A binder for this site has to cope with a mixed surface. Exposed hydrophobic side chains lie beside a stretch of loop backbone that offers hydrogen bonds, and the neighbouring helices carry both acidic and basic groups. The target is a putative PIN-family toxin component of a toxin-antitoxin system from unclassified Candidatus Kentron, and the binder is an antibody Fv. Nothing here has been made or tested, so every structure and binding effect is a prediction.

Target sequence: MKVVLDCNVVISAGITNGVCREVLRYVLQYAVIVTTNTIEREYIDVIRRAKFRPYADAMMALFSEVQQAAFYVEPRLSGLSLPDKDDIPYIDAAITVAADFLITGNIKHFPARQYGTVEIVSPKEFLQRMATL

Starting design: VH: EVKLVESGGGLVQPGGSLKLSCAASGITVIFYEESWVRQTPEKRLEWVAYINTLVNQTYYPDTVKGRFTISRDNAKNSLYLQMSSLRSEDTAMYYCARKVFRGDYYSGRMVWGAGTTVTVSS VL: DIQMTQSPSSLSASLGGKVTITCKASQDISYFLAWYQHKPGKGPRLLIQYGWKLLPDIPSRFTGSGSGRDYSFSISNLEPEDIAIYYCLQWYGPRTFGGGTQLEIK

Structure prediction before any mutation:
């Protein structure tokens, strides 16, 4: 199973012990996590700007674990038009590797909910799907 | 534990060819990102070949492009470096580096071999 | 390609002391910098990623800092097992190493 993680899933996992952290625990153990330099740069930018937040150490610990596990690819441009341009790097990466899932809390940003073979799922939907396997 | 063992190094004359191999032993794992890295006698490190089988991408620096080819034998889970038109500046210790996928917390770890020596001398 | 200028090329320091190694990139590399330790007969060992983030099981006496083009690496409370060659690596573009620093303890 191949997945792409929206930056906000990793950020949320660093802040609270909730659904996003449970998603990370699952995908770190069972999935091929795919990333790109653009996705990694976005996370680094966010975590470095948040340096005075009480969660910075936990955020970096989880990010480092995710990036150690992740496999880098050079994405092909999909040419897709999405409501938020900042989501294009994530869907491009997912389509490039024919990922099973793009996991994001921003479901509204992906009107089609499926792009080629890539299914767009929330963290909660992902966990529900994995519980039926 | 996953262990990597390089082989195929040796002494070769300029213009010659060698094929390096990197065998994996220990627990069964999958590799999607794999590389050859060399250390010259001057102690410089250089990333000389890269393969990503998730997207069938390869990369070579200009110093070896056209002369070196990275490849896989999926049945043996082995990585190769075919070197041709060898030059004296290709003299180095060659390491394979392979990123592990196992589906546990050991996943994503880069594993390195101990290296194999290539000497290009007339 | 992005060139990494690493200084100094060699160091000698006493046990329990502190050393600092620097790397300067030919362009801004935005924290895409790692520090490696290399000992004879072994592959390189990753110590620090993103210029400052210590890997699991790496002692806290190893530290990194920097931003943009300029990065520093320090080892405090030097121990005999720290004898090695140390390298920076950038991956903002195609991977390139610094020239290396041989550390000796005397």
């Amino acid at each position: 199973m191949k997945v792409v993680l929206d930056c906000n899933v990793v950020i949320s996992a660093g802040i609270t012990n909730g659904v996003c952290r449970e998603v990370l625990r699952y995908v770190l153990q069972y999935a091929v996590i795919v990333t790109t330099n653009t996705i990694e740069r976005e996370y680094i930018d966010v975590i470095r700007r948040a340096k005075f937040r009480p969660y910075a150490d936990a955020m970096m610990a989880l990010f480092s674990e995710v990036q150690q596990a992740a496999f880098y690819v050079e994405p092909r441009l999909s040419g897709l038009s999405l409501p938020d341009k900042d989501d294009i790097p994530y869907i491009d990466a997912a389509i490039t590797v024919a990922a099973d899932f793009l996991i994001t809390g921003n479901i509204k940003h992906f009107p089609a909910r499926q792009y080629g073979t890539v299914e767009i799922v929330s963290p909660k939907e992902f966990l529900q799907r994995m519980a039926t396997l | 534990e996953v262990k990597l063992v390089e082989s195929g190094g040796g002494l070769v004359q300029p213009g010659g060819s060698l094929k390096l191999s990197c065998a994996a032993s220990g627990i069964t794992v999958i590799f999607y990102e794999e590389s050859w890295v060399r250390q010259t006698p001057e102690k410089r490190l250089e990333w000389v070949a890269y393969i990503n089988t998730l997207v069938n991408q390869t990369y070579y620096p200009d110093t070896v492009k056209g002369r070196f080819t990275i490849s896989r034998d999926n049945a043996k889970n082995s990585l190769y470096l075919q070197m041709s038109s060898l030059r004296s500046e290709d003299t180095a210790m060659y390491y394979c580096a392979r990123k592990v996928f196992r589906g546990d917390y050991y996943s994503g770890r880069m594993v390195w071999g101990a290296g194999t020596t290539v000497t290009v001398s007339s | 390609d992005i060139q990494m200028t690493q200084s100094p090329s060699s160091l000698s320091a006493s046990l329990g002391g502190k050393v600092t190694i620097t790397c300067k990139a030919s362009q801004d590399i935005s924290y895409f910098l790692a520090w490696y330790q290399h000992k004879p007969g072994k592959g390189p060992r990753l110590l620090i990623q993103y210029g400052w983030k210590l890997l699991p099981d790496i002692p806290s006496r190893f530290t990194g800092s920097g931003s943009g083009r300029d990065y520093s690496f320090s080892i405090s409370n030097l121990e005999p097992e720290d004898i090695a060659i140390y390298y920076c690596l950038q991956w903002y573009g195609p991977r390139t190493f610094g020239g290396g620093t041989q550390l000796e303890i005397k």

Numbering runs sequentially along each chain. Binder residues are marked VH or VL, and all others belong to the target. Each mutant is built from the working design, the best so far, and compared with it.

## VH 52 and VL 53

What happens on changing VH asparagine 52 to glutamine and VL lysine 53 to tyrosine?

The pair is predicted to improve binding, and this mutant becomes the working design. VH Gln52 keeps the hydrogen bond to the Tyr72 backbone and also reaches Val73. VL Lys53 touched only Ser64, whereas the tyrosine ring covers Met60 and Ala61 too. Both substitutions plausibly bury more nonpolar surface.

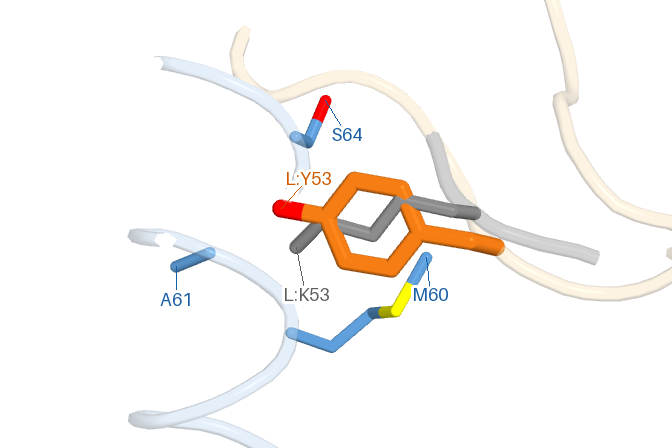
VL lysine 53 to tyrosine beside Met60, Ala61 and Ser64, with the old side chain gray, the new one orange and target residues blue. Throughout, dashed lines are the polar contacts of just the one model drawn; only those that persist from model to model count as bonds in the text.

## VH 106 and VL 50

How does the design respond to VH tyrosine 106 to phenylalanine with VL tyrosine 50 to arginine?

The result is a large predicted loss, and the complex cannot be modelled with confidence. VH Tyr106 had no stable contact, but VL Tyr50 hydrogen-bonded to Glu40 and lay against Ile44, Met60 and Phe63. Putting a flexible cation in that largely hydrophobic spot is the likelier cause.

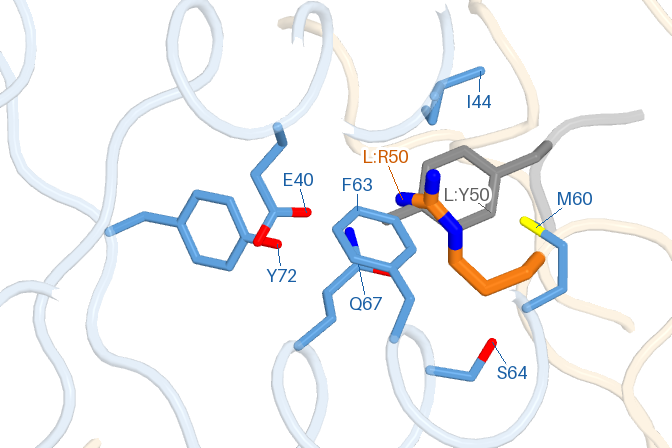
VL tyrosine 50 to arginine near Glu40, Ile44, Met60 and Phe63.

## VH 32 and VH 108

What comes of VH tyrosine 32 to leucine and VH glycine 108 to glutamine?

Predicted binding is essentially unchanged, so the working design stays. VH Leu32 meets Val32 and Phe71 as the tyrosine did, suggesting that no ring is needed here. VH Gln108 only grazes Gln68. Two hydrogen bonds to the Tyr72 backbone disappear, perhaps offset by new packing on Phe71 and Ala69.

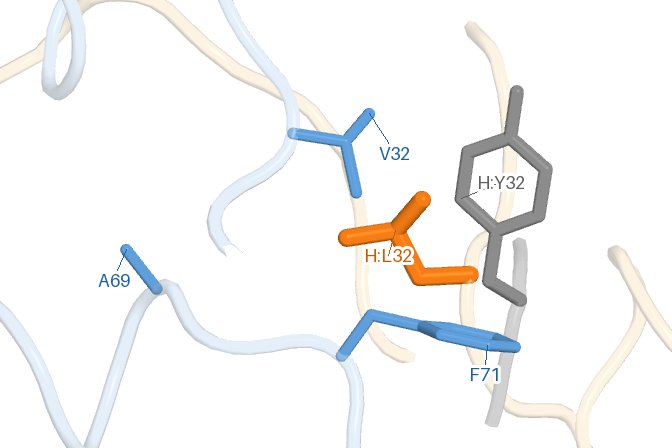
VH tyrosine 32 to leucine beside Val32, Ala69 and Phe71.

## VH 54, VL 32 and VL 50

What about VH leucine 54 to tyrosine, VL phenylalanine 32 to leucine and VL tyrosine 50 to phenylalanine?

Together they are expected to hurt binding badly. VL Phe50 retains hydrophobic contacts but lacks the hydroxyl that bonded to Glu40, and the smaller VL Leu32 loses Arg41. VH Tyr54 adds Lys2 and Phe71 to its Val32 contact, which apparently does not compensate.

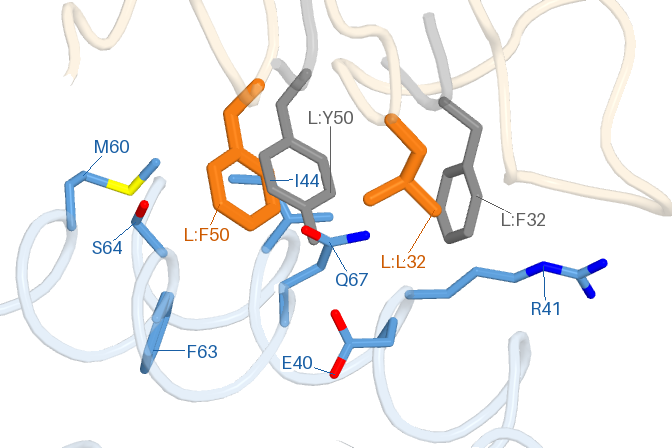
VL tyrosine 50 to phenylalanine and VL phenylalanine 32 to leucine near Glu40, Arg41, Ile44 and Phe63.

## VH 50, VH 99 and VL 55

Where do VH tyrosine 50 to methionine, VH lysine 99 to arginine and VL leucine 55 to methionine lead?

They are predicted to impair binding severely. None of the new side chains holds a lasting contact. VH Tyr50 had bonded to the Tyr72 backbone, and VH Lys99 to the backbone of Gln68 and Ala70, while VL Leu55 was marginal. Arginine preserves the charge, but its broad, flat tip may fit those carbonyls less well than lysine's compact amine.

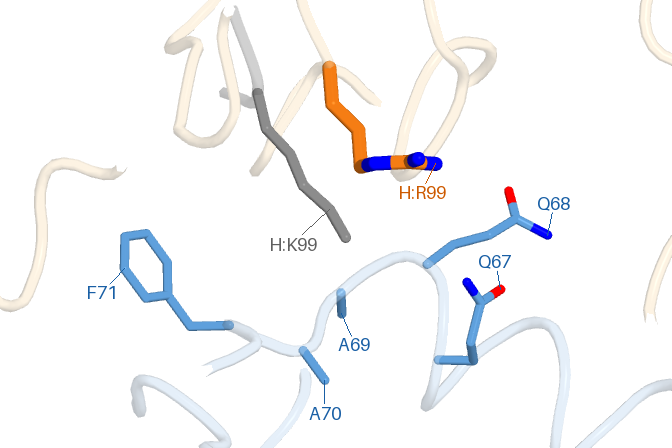
VH lysine 99 to arginine beside Gln68, Ala70 and Phe71.

## VH 105 and VL 52

What follows from VH tyrosine 105 to serine and VL tryptophan 52 to phenylalanine?

A predicted loss follows. VH position 105 has no regular target contact either way, and VL Phe52 still rests on Met60. Elsewhere VH Tyr32 lets go of Val32, but the contacts offer no clear explanation.

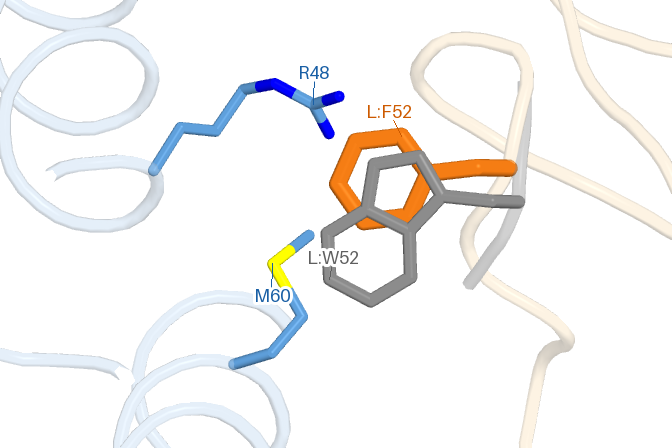
VL tryptophan 52 to phenylalanine near Arg48 and Met60.

## VH 31, VH 33 and VL 92

What is the effect of VH phenylalanine 31 to tyrosine, VH glutamate 33 to glutamine and VL tyrosine 92 to tryptophan?

This is a predicted gain, and all three carry into the working design. VH Tyr31, where phenylalanine made no lasting contact, takes over Val32 and Phe71 from VH Tyr32. VH Gln33 keeps the bond to the Tyr72 backbone without a charge, which should make it easier to bury. The larger VL Trp92 spans Asn37 as well as Arg41, and its backbone hydrogen bond moves from Arg41 to Asn37.

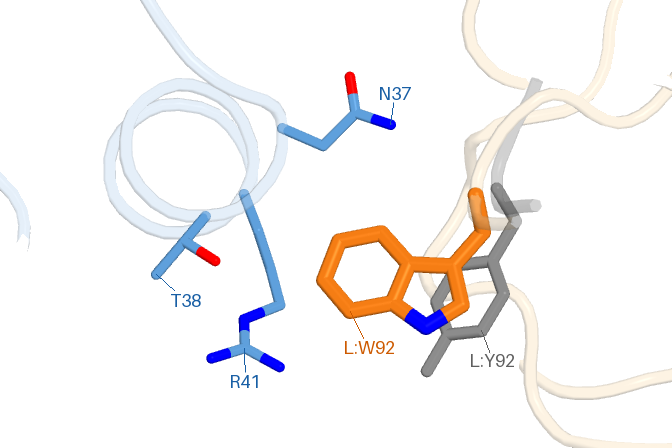
VL tyrosine 92 to tryptophan beside Asn37, Thr38 and Arg41.

## VH 31, VH 107 and VL 53

How do VH tyrosine 31 to aspartate, VH serine 107 to lysine and VL tyrosine 53 to phenylalanine fare?

The combination is expected to hurt binding. VH Asp31 gives up Val32 and Phe71, hydrophobic partners poorly suited to a short carboxylate, and is the main suspect. VH Lys107 remains peripheral, and VL Phe53 keeps Met60 and Ser64.

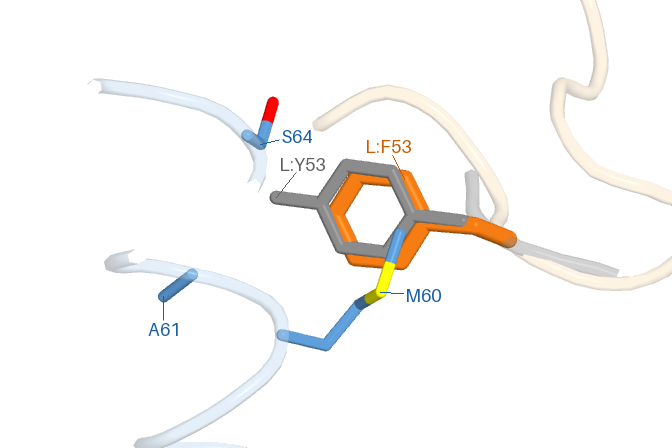
VL tyrosine 53 to phenylalanine beside Met60, Ala61 and Ser64.

## VH 31, VH 33 and VH 101

What do VH tyrosine 31 to isoleucine, VH glutamine 33 to aspartate and VH phenylalanine 101 to tyrosine do?

They are predicted to impair binding. VH Ile31 also misses Val32 and Phe71, so hydrophobicity alone seems insufficient there. The shorter VH Asp33 loses the Tyr72 backbone bond, and VH Tyr101 leaves Phe71 and merely brushes Ala69.

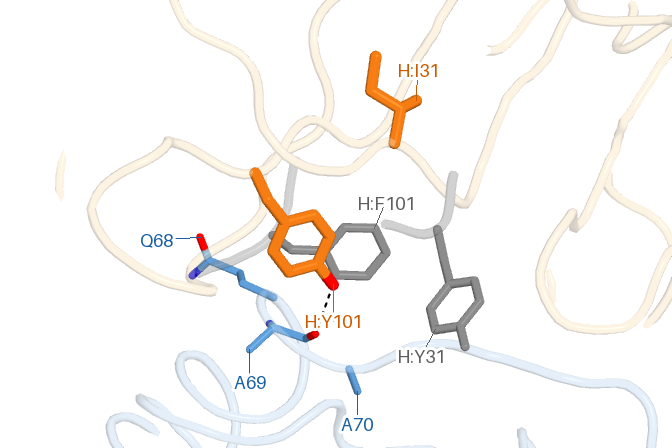
VH phenylalanine 101 to tyrosine and VH tyrosine 31 to isoleucine near Gln68, Ala69 and Ala70, with the old binder overlaid on the new pose.

## VL 49 and VL 50

What results from VL glutamine 49 to alanine with VL tyrosine 50 to aspartate?

The predicted loss is large. VL position 49, in the framework, is marginal before and after. VL Asp50 finds hydrogen bonds to Ser64 and Gln67, but loses Ile44, Met60 and the bond to Glu40, whose negative charge probably repels it.

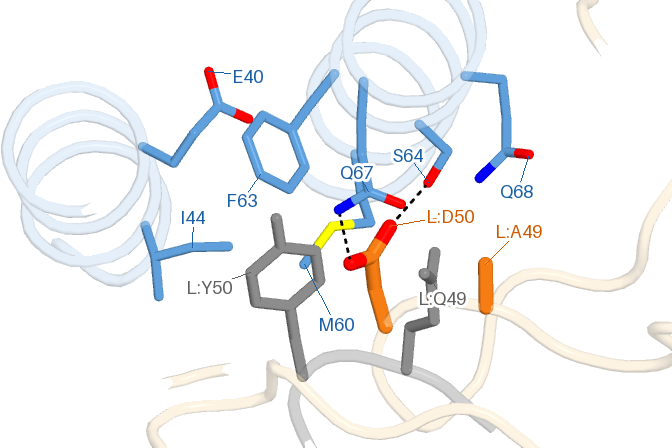
VL tyrosine 50 to aspartate and VL glutamine 49 to alanine near Glu40, Ile44, Ser64 and Gln67.

## VH 57, VL 31 and VL 92

What if the substitutions are VH glutamine 57 to glutamate, VL tyrosine 31 to glycine and VL tryptophan 92 to aspartate?

Binding is expected to suffer greatly, despite salt bridges from VH Glu57 to Arg76 and VL Asp92 to Arg41. These replace contacts with Glu74 and Asn37, backbone hydrogen bonds included, while VL Gly31 abandons Ile44 and Arg48. Ion pairs must compete with water and may not repay the removal of two rings.

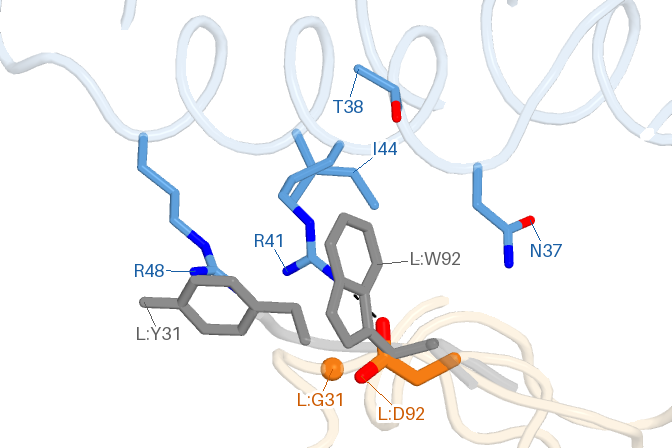
VL tryptophan 92 to aspartate and VL tyrosine 31 to glycine near Asn37, Arg41, Ile44 and Arg48.

## VH 54 and VL 53

How does VH leucine 54 to phenylalanine play out alongside VL tyrosine 53 to aspartate?

The pair is predicted to impair binding sharply. VH Phe54 keeps Phe71 but loses Val97, and VH Tyr31 comes away from the target, possibly displaced by the bulkier ring. VL Asp53 loses Ser64 and sets a carboxylate against nonpolar Met60.

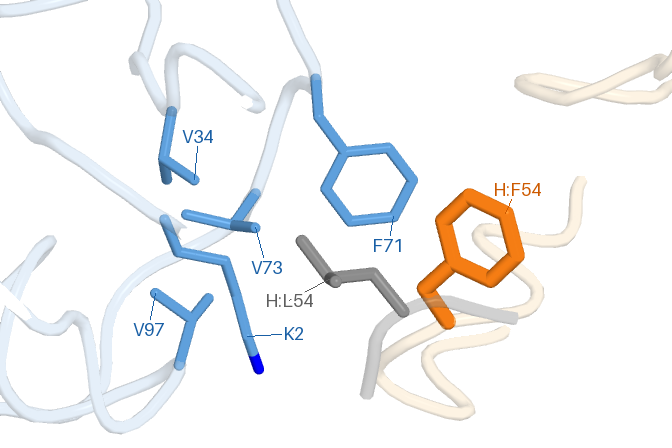
VH leucine 54 to phenylalanine near Phe71, Val73 and Val97.

## VH 32 and VL 29

What happens with VH tyrosine 32 to proline and VL isoleucine 29 to valine?

The two are expected to help binding, and both join the working design. VH Tyr32 was by now only skimming Phe71, and neither new residue has a stable target contact. The effect is probably indirect, perhaps through loop shape: VH Ile30 gains Phe71, VL Tyr50 bonds to Gln67, and VL Trp92 reaches Thr38.

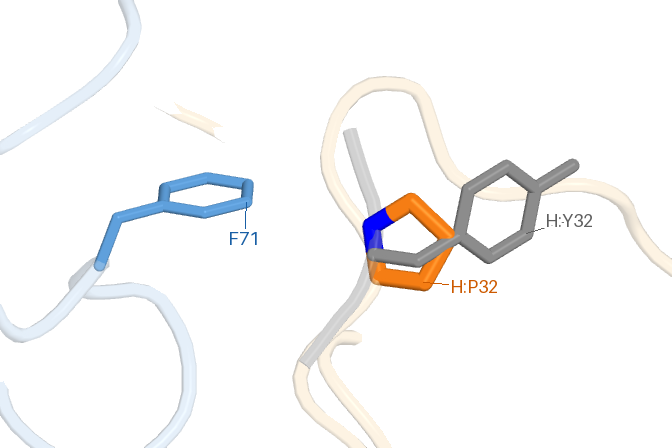
VH tyrosine 32 to proline near Phe71.

## VL 50 and VL 91

What comes of VL tyrosine 50 to histidine and VL tryptophan 91 to methionine?

The mutant shows a predicted loss. VL Met91 preserves the backbone bond to Asn37. VL His50 keeps Ile44, Phe63 and the Gln67 bond but no longer bonds to Glu40, presumably because it is shorter than tyrosine.

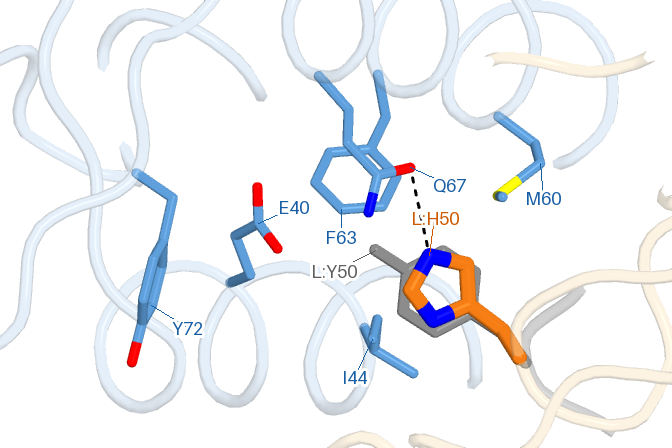
VL tyrosine 50 to histidine near Glu40, Ile44, Phe63 and Gln67.

## VH 107, VL 30 and VL 92

What about VH serine 107 to arginine, VL serine 30 to glycine and VL tryptophan 92 to aspartate?

These are expected to hurt binding. VH Arg107 finds no partner, and VL Gly30 loses Arg41. VL Asp92 again pairs with Arg41 but forfeits Asn37 and Thr38, further suggesting that broad coverage matters more here than charge.

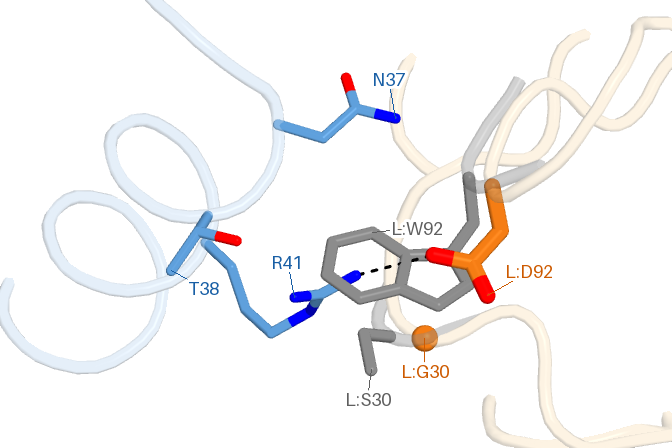
VL tryptophan 92 to aspartate and VL serine 30 to glycine beside Asn37, Thr38 and Arg41.

## VH 54 and VH 106

How do VH leucine 54 to glycine and VH tyrosine 106 to asparagine fare?

The outcome is a predicted loss. Without a side chain, VH Gly54 gives up packing on Lys2 and Val97, and VH Gln33 loses its bond to the Tyr72 backbone. VH position 106 stays peripheral, so the missing leucine is the likelier cause.

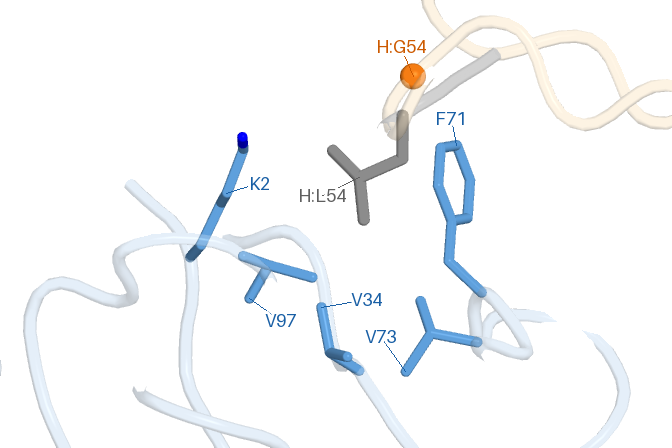
VH leucine 54 to glycine near Lys2, Phe71 and Val97.

## The resulting design

The best design overall is the mutant that introduces VH Pro32 and VL Val29. It also carries VH Tyr31, VH Gln33, VH Gln52, VL Tyr53 and VL Trp92. Its interface is modelled confidently, and it is predicted to bind far better than the starting design.

Final design: VH: EVKLVESGGGLVQPGGSLKLSCAASGITVIYPQESWVRQTPEKRLEWVAYIQTLVNQTYYPDTVKGRFTISRDNAKNSLYLQMSSLRSEDTAMYYCARKVFRGDYYSGRMVWGAGTTVTVSS VL: DIQMTQSPSSLSASLGGKVTITCKASQDVSYFLAWYQHKPGKGPRLLIQYGWYLLPDIPSRFTGSGSGRDYSFSISNLEPEDIAIYYCLQWWGPRTFGGGTQLEIK

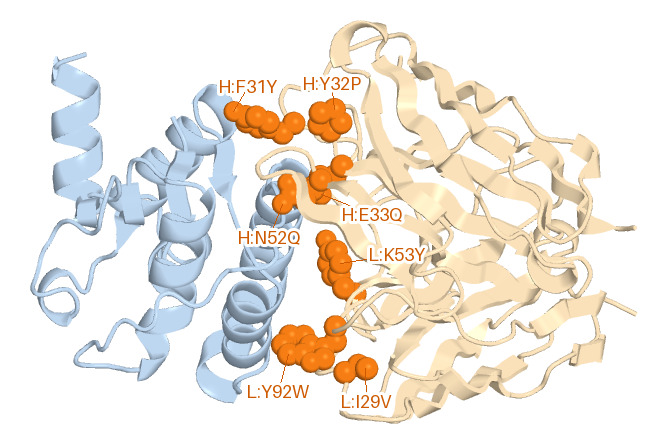
The final complex, with the target pale blue, the binder pale orange and side chains that differ from the start as orange spheres.

## What this target wants

Every mutant combines substitutions, so preferences at single positions are inferences. Along the helices, the predictions favor aromatic side chains. The strongest case is VL Tyr50, whose ring meets Ile44 and Phe63 while its hydroxyl bonds to Glu40. VL Tyr31 and VL Trp52 cover Ile44 and Arg48, VL Tyr53 covers Met60, and VL Phe32 and VL Trp92 cover Asn37 and Arg41.

Around Phe71 and Val97, they favor rings at VH 31 and VH 101 and a medium-sized aliphatic residue, leucine, at VH 54. The backbone from Gln67 to Glu74 suits long hydrogen-bonding side chains: VH Lys99, VH Gln33 and VH Gln57.

The predictions argue against replacing VL Tyr50, trading a contacting ring for aspartate or glycine even when a salt bridge forms, putting arginine at VH 99, and either enlarging or removing the side chain at VH 54.